A nanobody against a Rhodococcus DUF2510 domain-containing protein

The surface this nanobody covers is made mostly of beta strands, with one strand offering its backbone for hydrogen bonding and aromatic and lysine side chains lying along it and nearby. The target is a DUF2510 domain-containing protein from Rhodococcus. All structures here are computed, and every reported effect comes from a model's assessment of the interface rather than from measurement.

Target sequence: MAVPLLLGGAGTIWKVRHDPSSAAAEVERASEAREMEAVRLASQQQRQDAERASRAASVPAIEASIKTMADEHAGKGLIDGSIISVTCSPVSGGSTDDLTESTTVFECFAATQDNGDGTKSGYKYHETMNWTTGKATYGLGAP

Starting nanobody: QVQLQESGGGLVQPGGSLRLSCAASGTDLLDFALGWYRQAPGKERELVASIAGEYEFSYAESVEGRFTISRDNVKNTLYLQMNSLKPEDTAMYYCRDEFRGSWGQGTQVTVSS

The predicted pose of the binder on its target:
Amino acid sequence: MAVPLLLGGAGTIWKVRHDPSSAAAEVERASEAREMEAVRLASQQQRQDAERASRAASVPAIEASIKTMADEHAGKGLIDGSIISVTCSPVSGGSTDDLTESTTVFECFAATQDNGDGTKSGYKYHETMNWTTGKATYGLGAP
Amino acid sequence: QVQLQESGGGLVQPGGSLRLSCAASGTDLLDFALGWYRQAPGKERELVASIAGEYEFSYAESVEGRFTISRDNVKNTLYLQMNSLKPEDTAMYYCRDEFRGSWGQGTQVTVSS
């Protein structure tokens, strides 16, 4: 009698669990969906940031490949002078931050002369990097 | 007589990019002997970049690696691509036909946070 009535609260607990847990379950599912979406967005942002950093970190290697080619050209007399520096910069239609672009076109300046007046002279090179394949094309002059 | 008209200037935040264009009328742009100059308030006009030959270019040290001069033969247009802009790049920018001595009217570039 007393024991079944105390355990009879199981029927009341059962009813209370079903009624408020139906509303509470909807709130819990909504909260869980919001949390899952936040995790997904944070993970996406982290992957995008890592890709941008990887592309930016490739620029010194791009400049080095152009310097190697320019050094060879200078040694063969195809261009005049010795290579002081190589600097590459994205041109319109691509940047290392724009992940919607699968390629970036770099125009590069291989400096061969310090003019002594705050300017340098040299030669234009280009490199087109395909970020999907990792393959590049490059050469003297514009692309 | 060549007539030069610059465009593409504007207000941009530090670290931003702009591309300036210079279109010719009256006659075509030369293949070479073309340049971009700038003049900041209270300063003399200075060379930014020039094309001396098919492969031969010059840049001010202050813009090297950030700015790129180019010519589009099909569009008969001279460009200046300006990346990683700094407040000190604020100036009126002019294109110039170096052989004929002709100047454009200028386009204002303002880099401000």

Numbering runs sequentially along each chain, not by an antibody scheme. The binder's CDR2 lies along the target strand, with Y55, F57 and Y59 making backbone hydrogen bonds to target K124, G122 and K120. Framework residues extend the interface. Each variant is built on and compared with the incumbent, the best design so far, and its mutations are kept only if it improves on it.

We begin with Y55->I/Y59->W. Y55 rests against target Y123, L140 and G141, and Y59 against target F109. The variant is predicted to bind less avidly than the incumbent. W59 reaches more of the target, including A111 and S121, but I55 loses G141 and binder E64 loses target S85 and F109. The larger ring may gain its contacts at its neighbors' expense, though either mutation could be responsible.

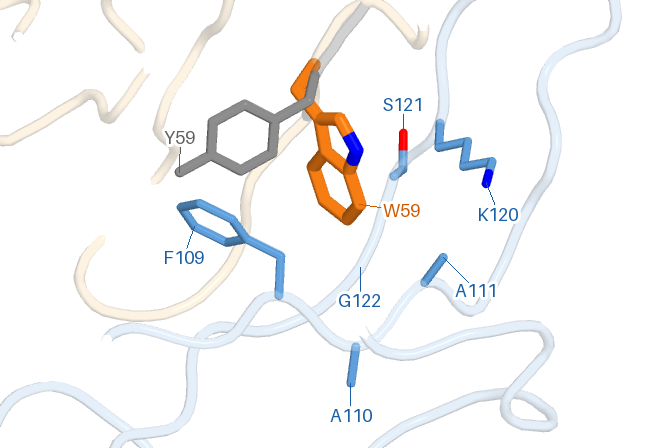
Y59->W near target F109, A111 and K120, with the old side chain gray, the new one orange and target residues blue. The close-ups each come from a single predicted structure, whose polar contacts are dashed; the text follows the consensus of the predictions, so the two can differ.

In E56->H/S58->Y, the original glutamate lies against target Y123 and the serine hydrogen-bonds to target S121. The pair is predicted to be very unfavorable for binding, and the model cannot place the binder reliably. Tyrosine may be too large for the serine's spot, but its effect cannot be separated from the histidine's.

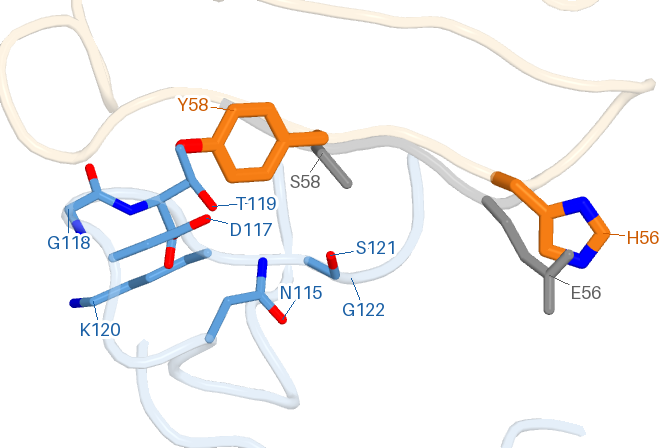
E56->H/S58->Y, laid onto the incumbent's pose, near target T119, K120 and S121.

F57->T/S58->V replaces a ring that contacts target F109 and K124, along with the serine bonded to target S121. According to the prediction, this variant binds far worse than the incumbent, with no dependable arrangement. Valine cannot make the side-chain hydrogen bond and threonine offers less surface for packing, so either could contribute.

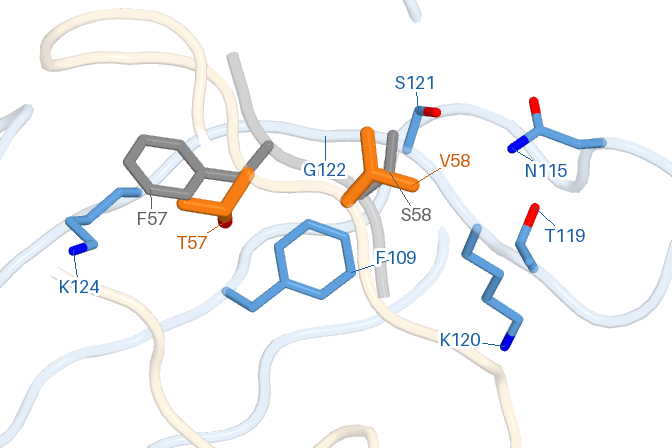
F57->T/S58->V, laid onto the incumbent's pose, near target F109, S121 and K124.

F57->M changes only the ring beside target F109 and K124. The computed call on binding is favorable, and this becomes the incumbent. M57 keeps both contacts and the backbone bond, and adds target Y123. A slimmer, flexible side chain may fit more easily here.

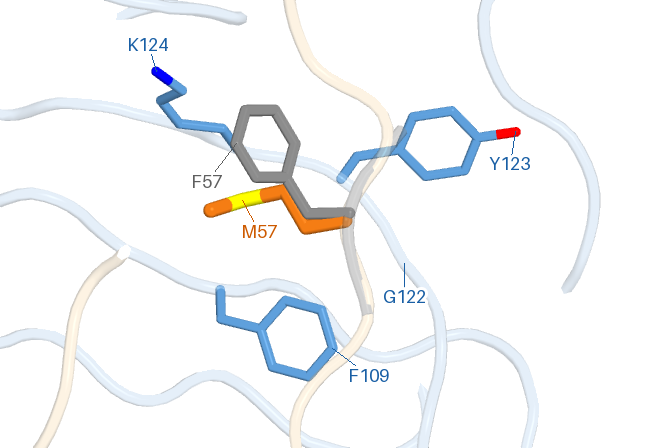
F57->M among target F109, G122, Y123 and K124.

Y55->V shortens a residue that now touches target Y123, K124, L140 and G141. The variant is expected to bind about as well as the incumbent and is not kept. Valine retains target Y123, L140 and the backbone bond, suggesting that a modest nonpolar group does the essential work.

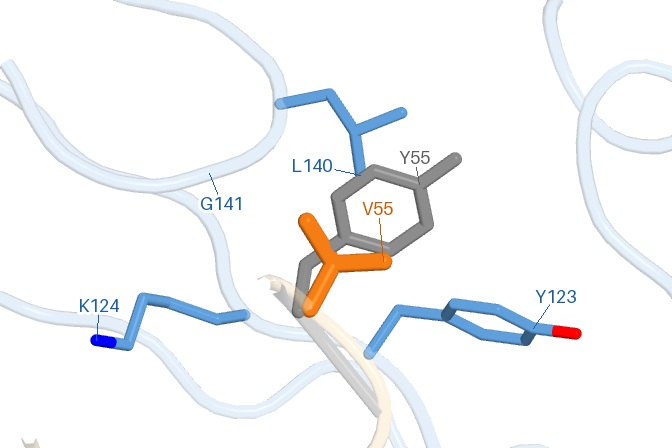
Y55->V beside target Y123, K124, L140 and G141.

Y55->R/Y59->R replaces the tyrosines lying on target Y123 and L140 and on target F109. The pair is predicted to be strongly unfavorable, and no convincing complex emerges. Two positive charges near target K120 and K124 plausibly bring repulsion while giving up aromatic packing.

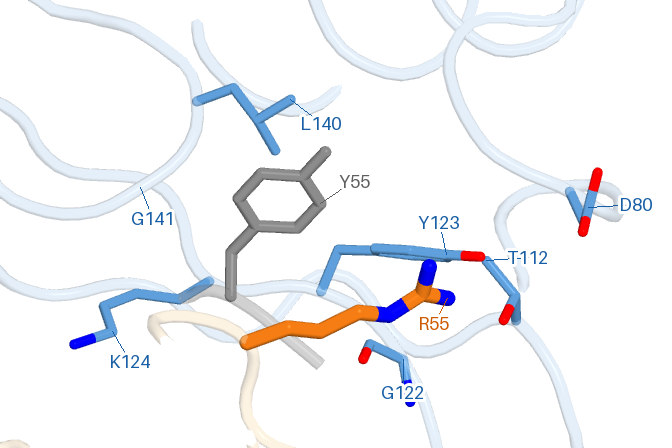
Y55->R, laid onto the incumbent's pose, near target Y123, K124 and L140.

Y55->W/S58->G alters the ring against target Y123 and L140 and the serine bonded to target S121. According to the prediction, the variant binds worse than the incumbent. W55 keeps most of tyrosine's contacts, whereas G58 only grazes the target. The missing hydrogen bond and glycine's floppiness are plausible costs, although tryptophan may share the blame.

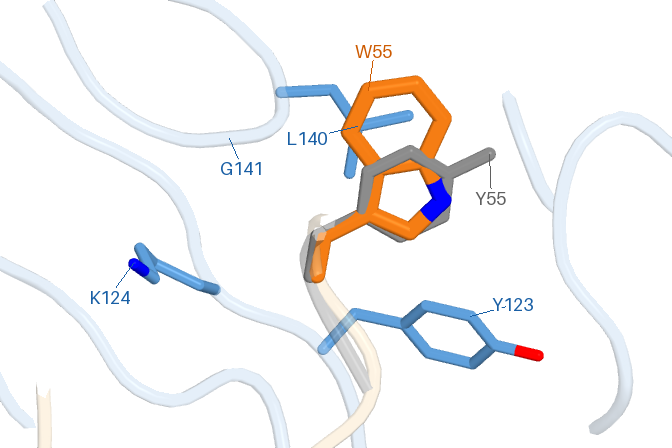
Y55->W beside target Y123, K124, L140 and G141.

Y55->S/M57->H changes two residues that both contact target Y123 and K124. The computed verdict on binding is very unfavorable, and the binder's position becomes uncertain. Serine may be too small and polar to cover target Y123 and L140, but this variant alone cannot tell us.

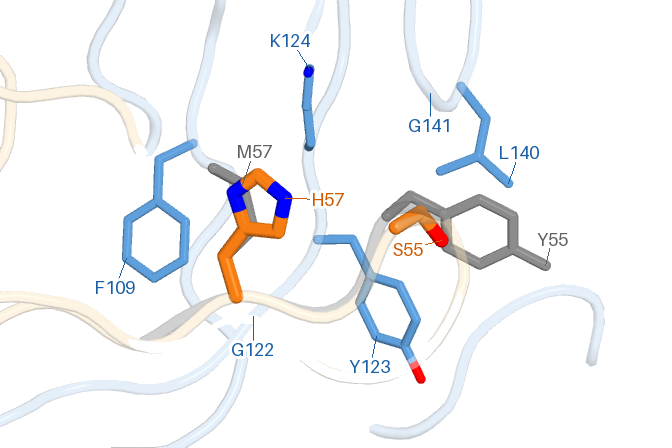
Y55->S/M57->H near target F109, Y123, K124 and L140.

M57->P replaces a residue that leans on target F109 and pairs its backbone with target G122. The variant is expected to bind far less avidly than the incumbent, and has no reliable placement. Proline lacks an amide hydrogen and constrains the backbone, which probably disrupts the strand pairing.

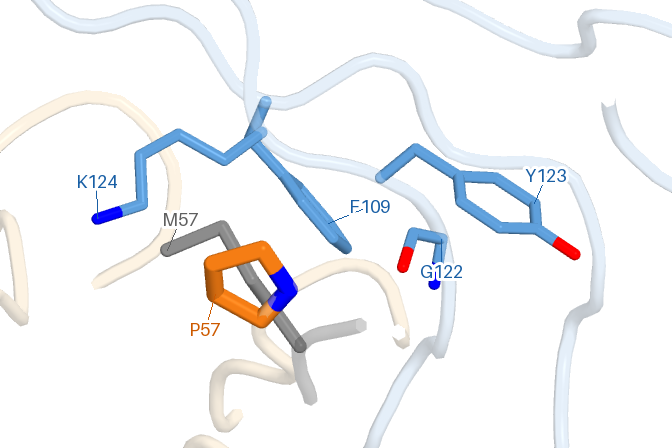
M57->P, laid onto the incumbent's pose, near target F109, G122 and K124.

F32->N/Y55->G combines a CDR1 position with no steady target contact and the tyrosine on target Y123 and L140. The pair is predicted to be highly unfavorable, leaving the complex poorly defined. Glycine removes all side-chain packing at 55, and losing F32 could disturb the binder's own structure.

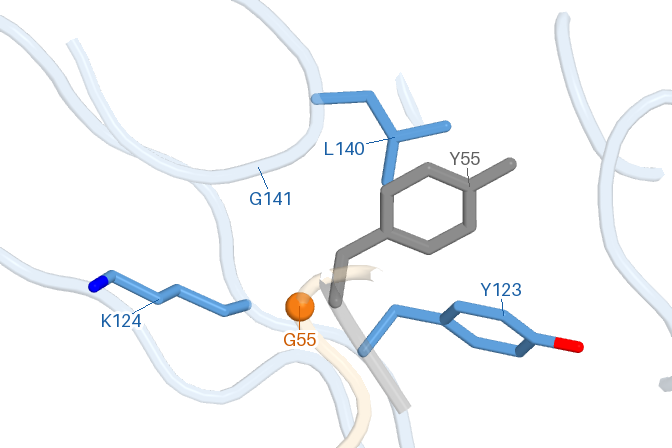
Y55->G beside target Y123, K124, L140 and G141.

S58->G/Y59->N changes the binder's partners for target S121 and F109. According to the prediction, the variant binds much worse than the incumbent, without a settled arrangement. Removing a hydrogen-bonding side chain and an aromatic contact side by side probably leaves this stretch with too little to hold it.

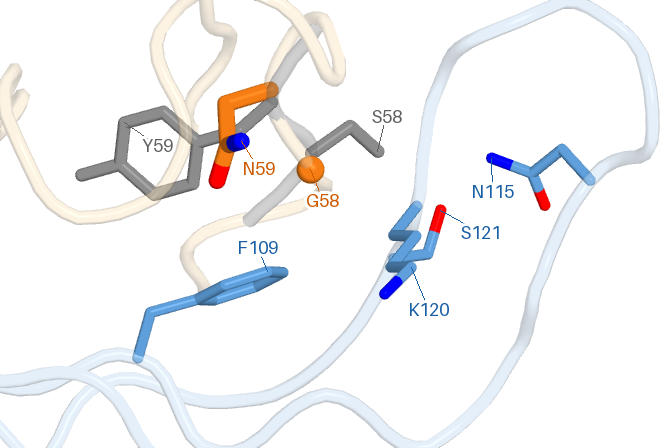
S58->G/Y59->N, laid onto the incumbent's pose, near target F109, K120 and S121.

M57->H now appears alone, replacing the methionine against target F109, Y123 and K124. The computed call is neutral for binding, so methionine stays. Histidine keeps target F109, K124 and the backbone bond. Since it is tolerated, Y55->S becomes the likelier cause of the loss when the two were combined.

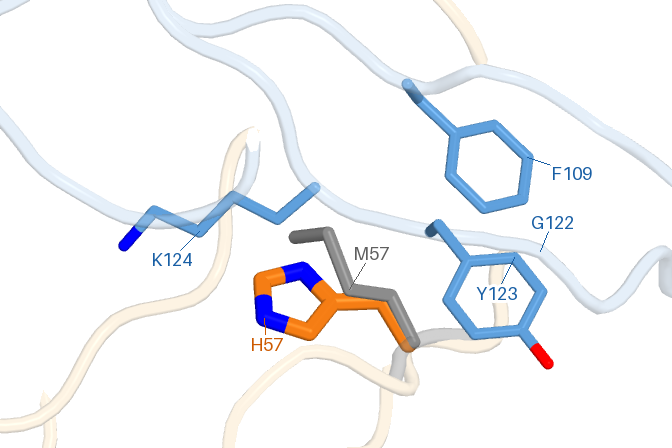
M57->H among target F109, G122, Y123 and K124.

F32->N/M57->F changes the CDR1 residue that has no steady target contact and restores the original ring beside target F109. The variant is predicted to bind far less avidly than the incumbent, and the model finds no trustworthy complex. It differs from the starting design only by F32->N, which suggests that F32 matters indirectly, perhaps by supporting the binder's loops.

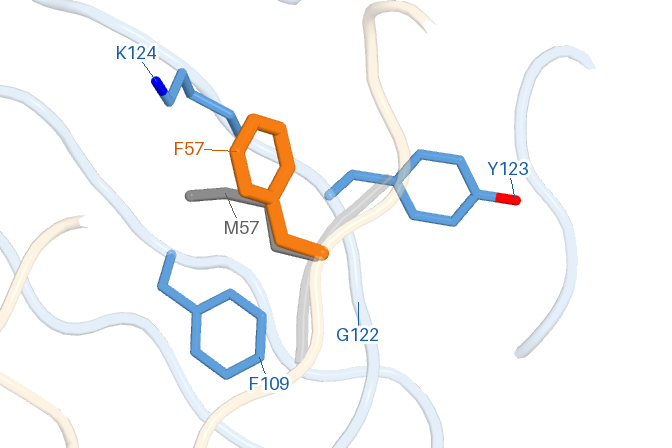
M57->F among target F109, G122, Y123 and K124.

In A52->S/S58->D, the alanine has no steady target contact and the serine bonds to target S121. The pair is predicted to be favorable for binding, and both mutations enter the incumbent. D58 keeps the hydrogen bond, S52 still makes no steady contact, and binder E64 gains packing on target K120. A negative charge may suit this lysine-bearing strand, but neither mutation is tested alone.

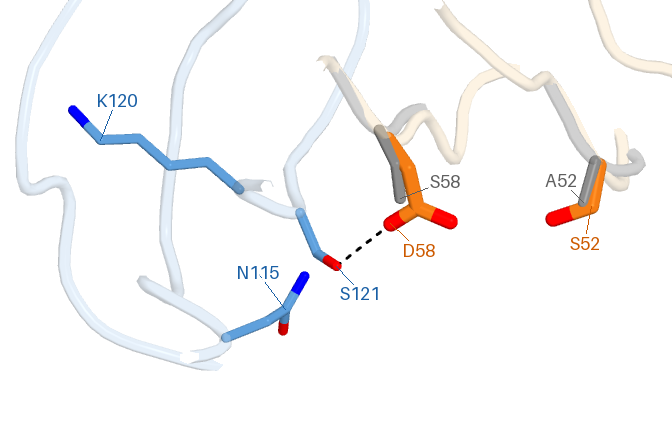
A52->S/S58->D near target N115, K120 and S121.

I51->F/Y59->E changes an isoleucine that just brushes target K124 and the tyrosine on target F109. According to the prediction, the variant binds far worse than the incumbent and cannot be placed with confidence. Glutamate is probably a poor partner for the target's phenyl ring, and F51 may crowd the binder itself.

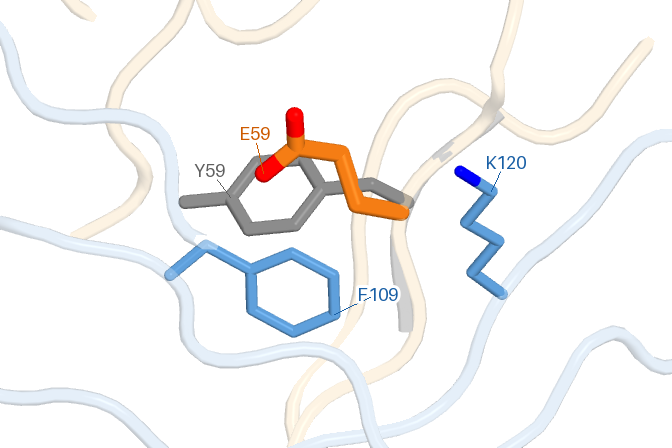
Y59->E near target F109 and K120.

A33->E/M57->T pairs a CDR1 alanine lacking steady target contact with the methionine on target F109 and K124. The computed call on binding is favorable, and both mutations are carried forward. T57 keeps target F109 and the backbone bond, while Y55 gains packing on target K124 and D58 on target S121. Threonine favors strands and may let its neighbors settle closer, but E33 could contribute without steady contact. The result also casts suspicion on valine in F57->T/S58->V, though the background differs.

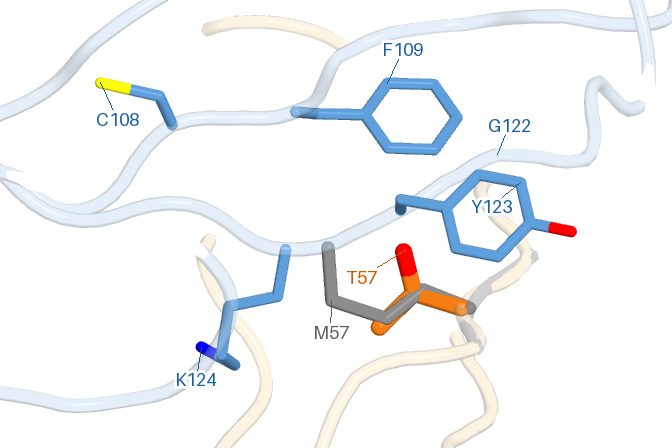
M57->T among target F109, G122, Y123 and K124.

I51->S/T57->S trims the residues that graze target K124 and contact target F109, respectively. The variant is expected to bind less avidly than the incumbent. S57 keeps the backbone bond but loses F109, and Y55 loses packing on target Y123 and K124. Threonine's methyl group may matter, as may support from I51.

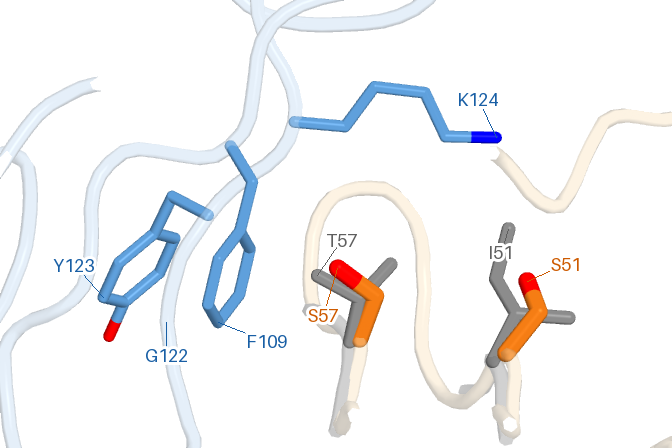
I51->S/T57->S near target F109, G122, Y123 and K124.

T57->W replaces the threonine against target F109. The mutation is predicted to be very unfavorable for binding, with no credible complex. Phenylalanine and histidine could be accommodated in earlier backgrounds, so tryptophan's double ring probably exceeds the available room.

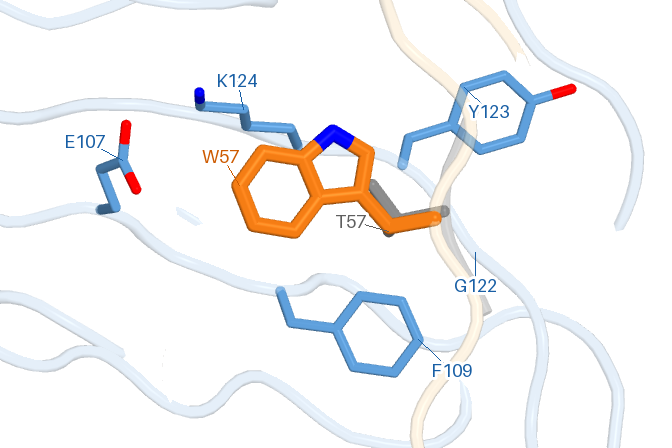
T57->W, laid onto the incumbent's pose, near target E107, F109 and K124.

The best design overall is the A33->E/M57->T variant, which differs from the start by A33->E/A52->S/F57->T/S58->D. It is predicted to bind far better than the starting nanobody, with a confidently modelled interface.

Final nanobody: QVQLQESGGGLVQPGGSLRLSCAASGTDLLDFELGWYRQAPGKERELVASISGEYETDYAESVEGRFTISRDNVKNTLYLQMNSLKPEDTAMYYCRDEFRGSWGQGTQVTVSS

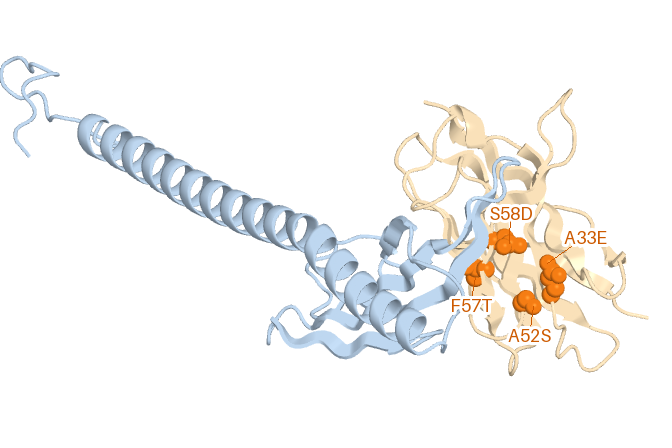
The final complex, with the target pale blue, the binder pale orange and the side chains that differ from the start as orange spheres.

The predictions favor a binder whose positions 55, 57 and 59 pair their backbones with target K124, G122 and K120. Position 55 needs nonpolar surface for target Y123 and L140, and tyrosine or valine serves. Position 57 suits a moderate side chain that reaches target F109, such as threonine, methionine or histidine, but not proline or tryptophan. Position 58 favors a small hydrogen-bonding partner for target S121, with aspartate in the best design. Tyrosine is the safest choice at 59, although its replacements all came with a second mutation.

The framework also carries the modelled interface, though its contacts here go untested: E64 forms a salt bridge with target K120, E61 bonds to the backbone of target G118, and T68 and Q81 lie against target V91. The predictions argue against serine at 55, paired arginines along the strand, and replacing F32 with asparagine, even though F32 makes no steady contact with the target.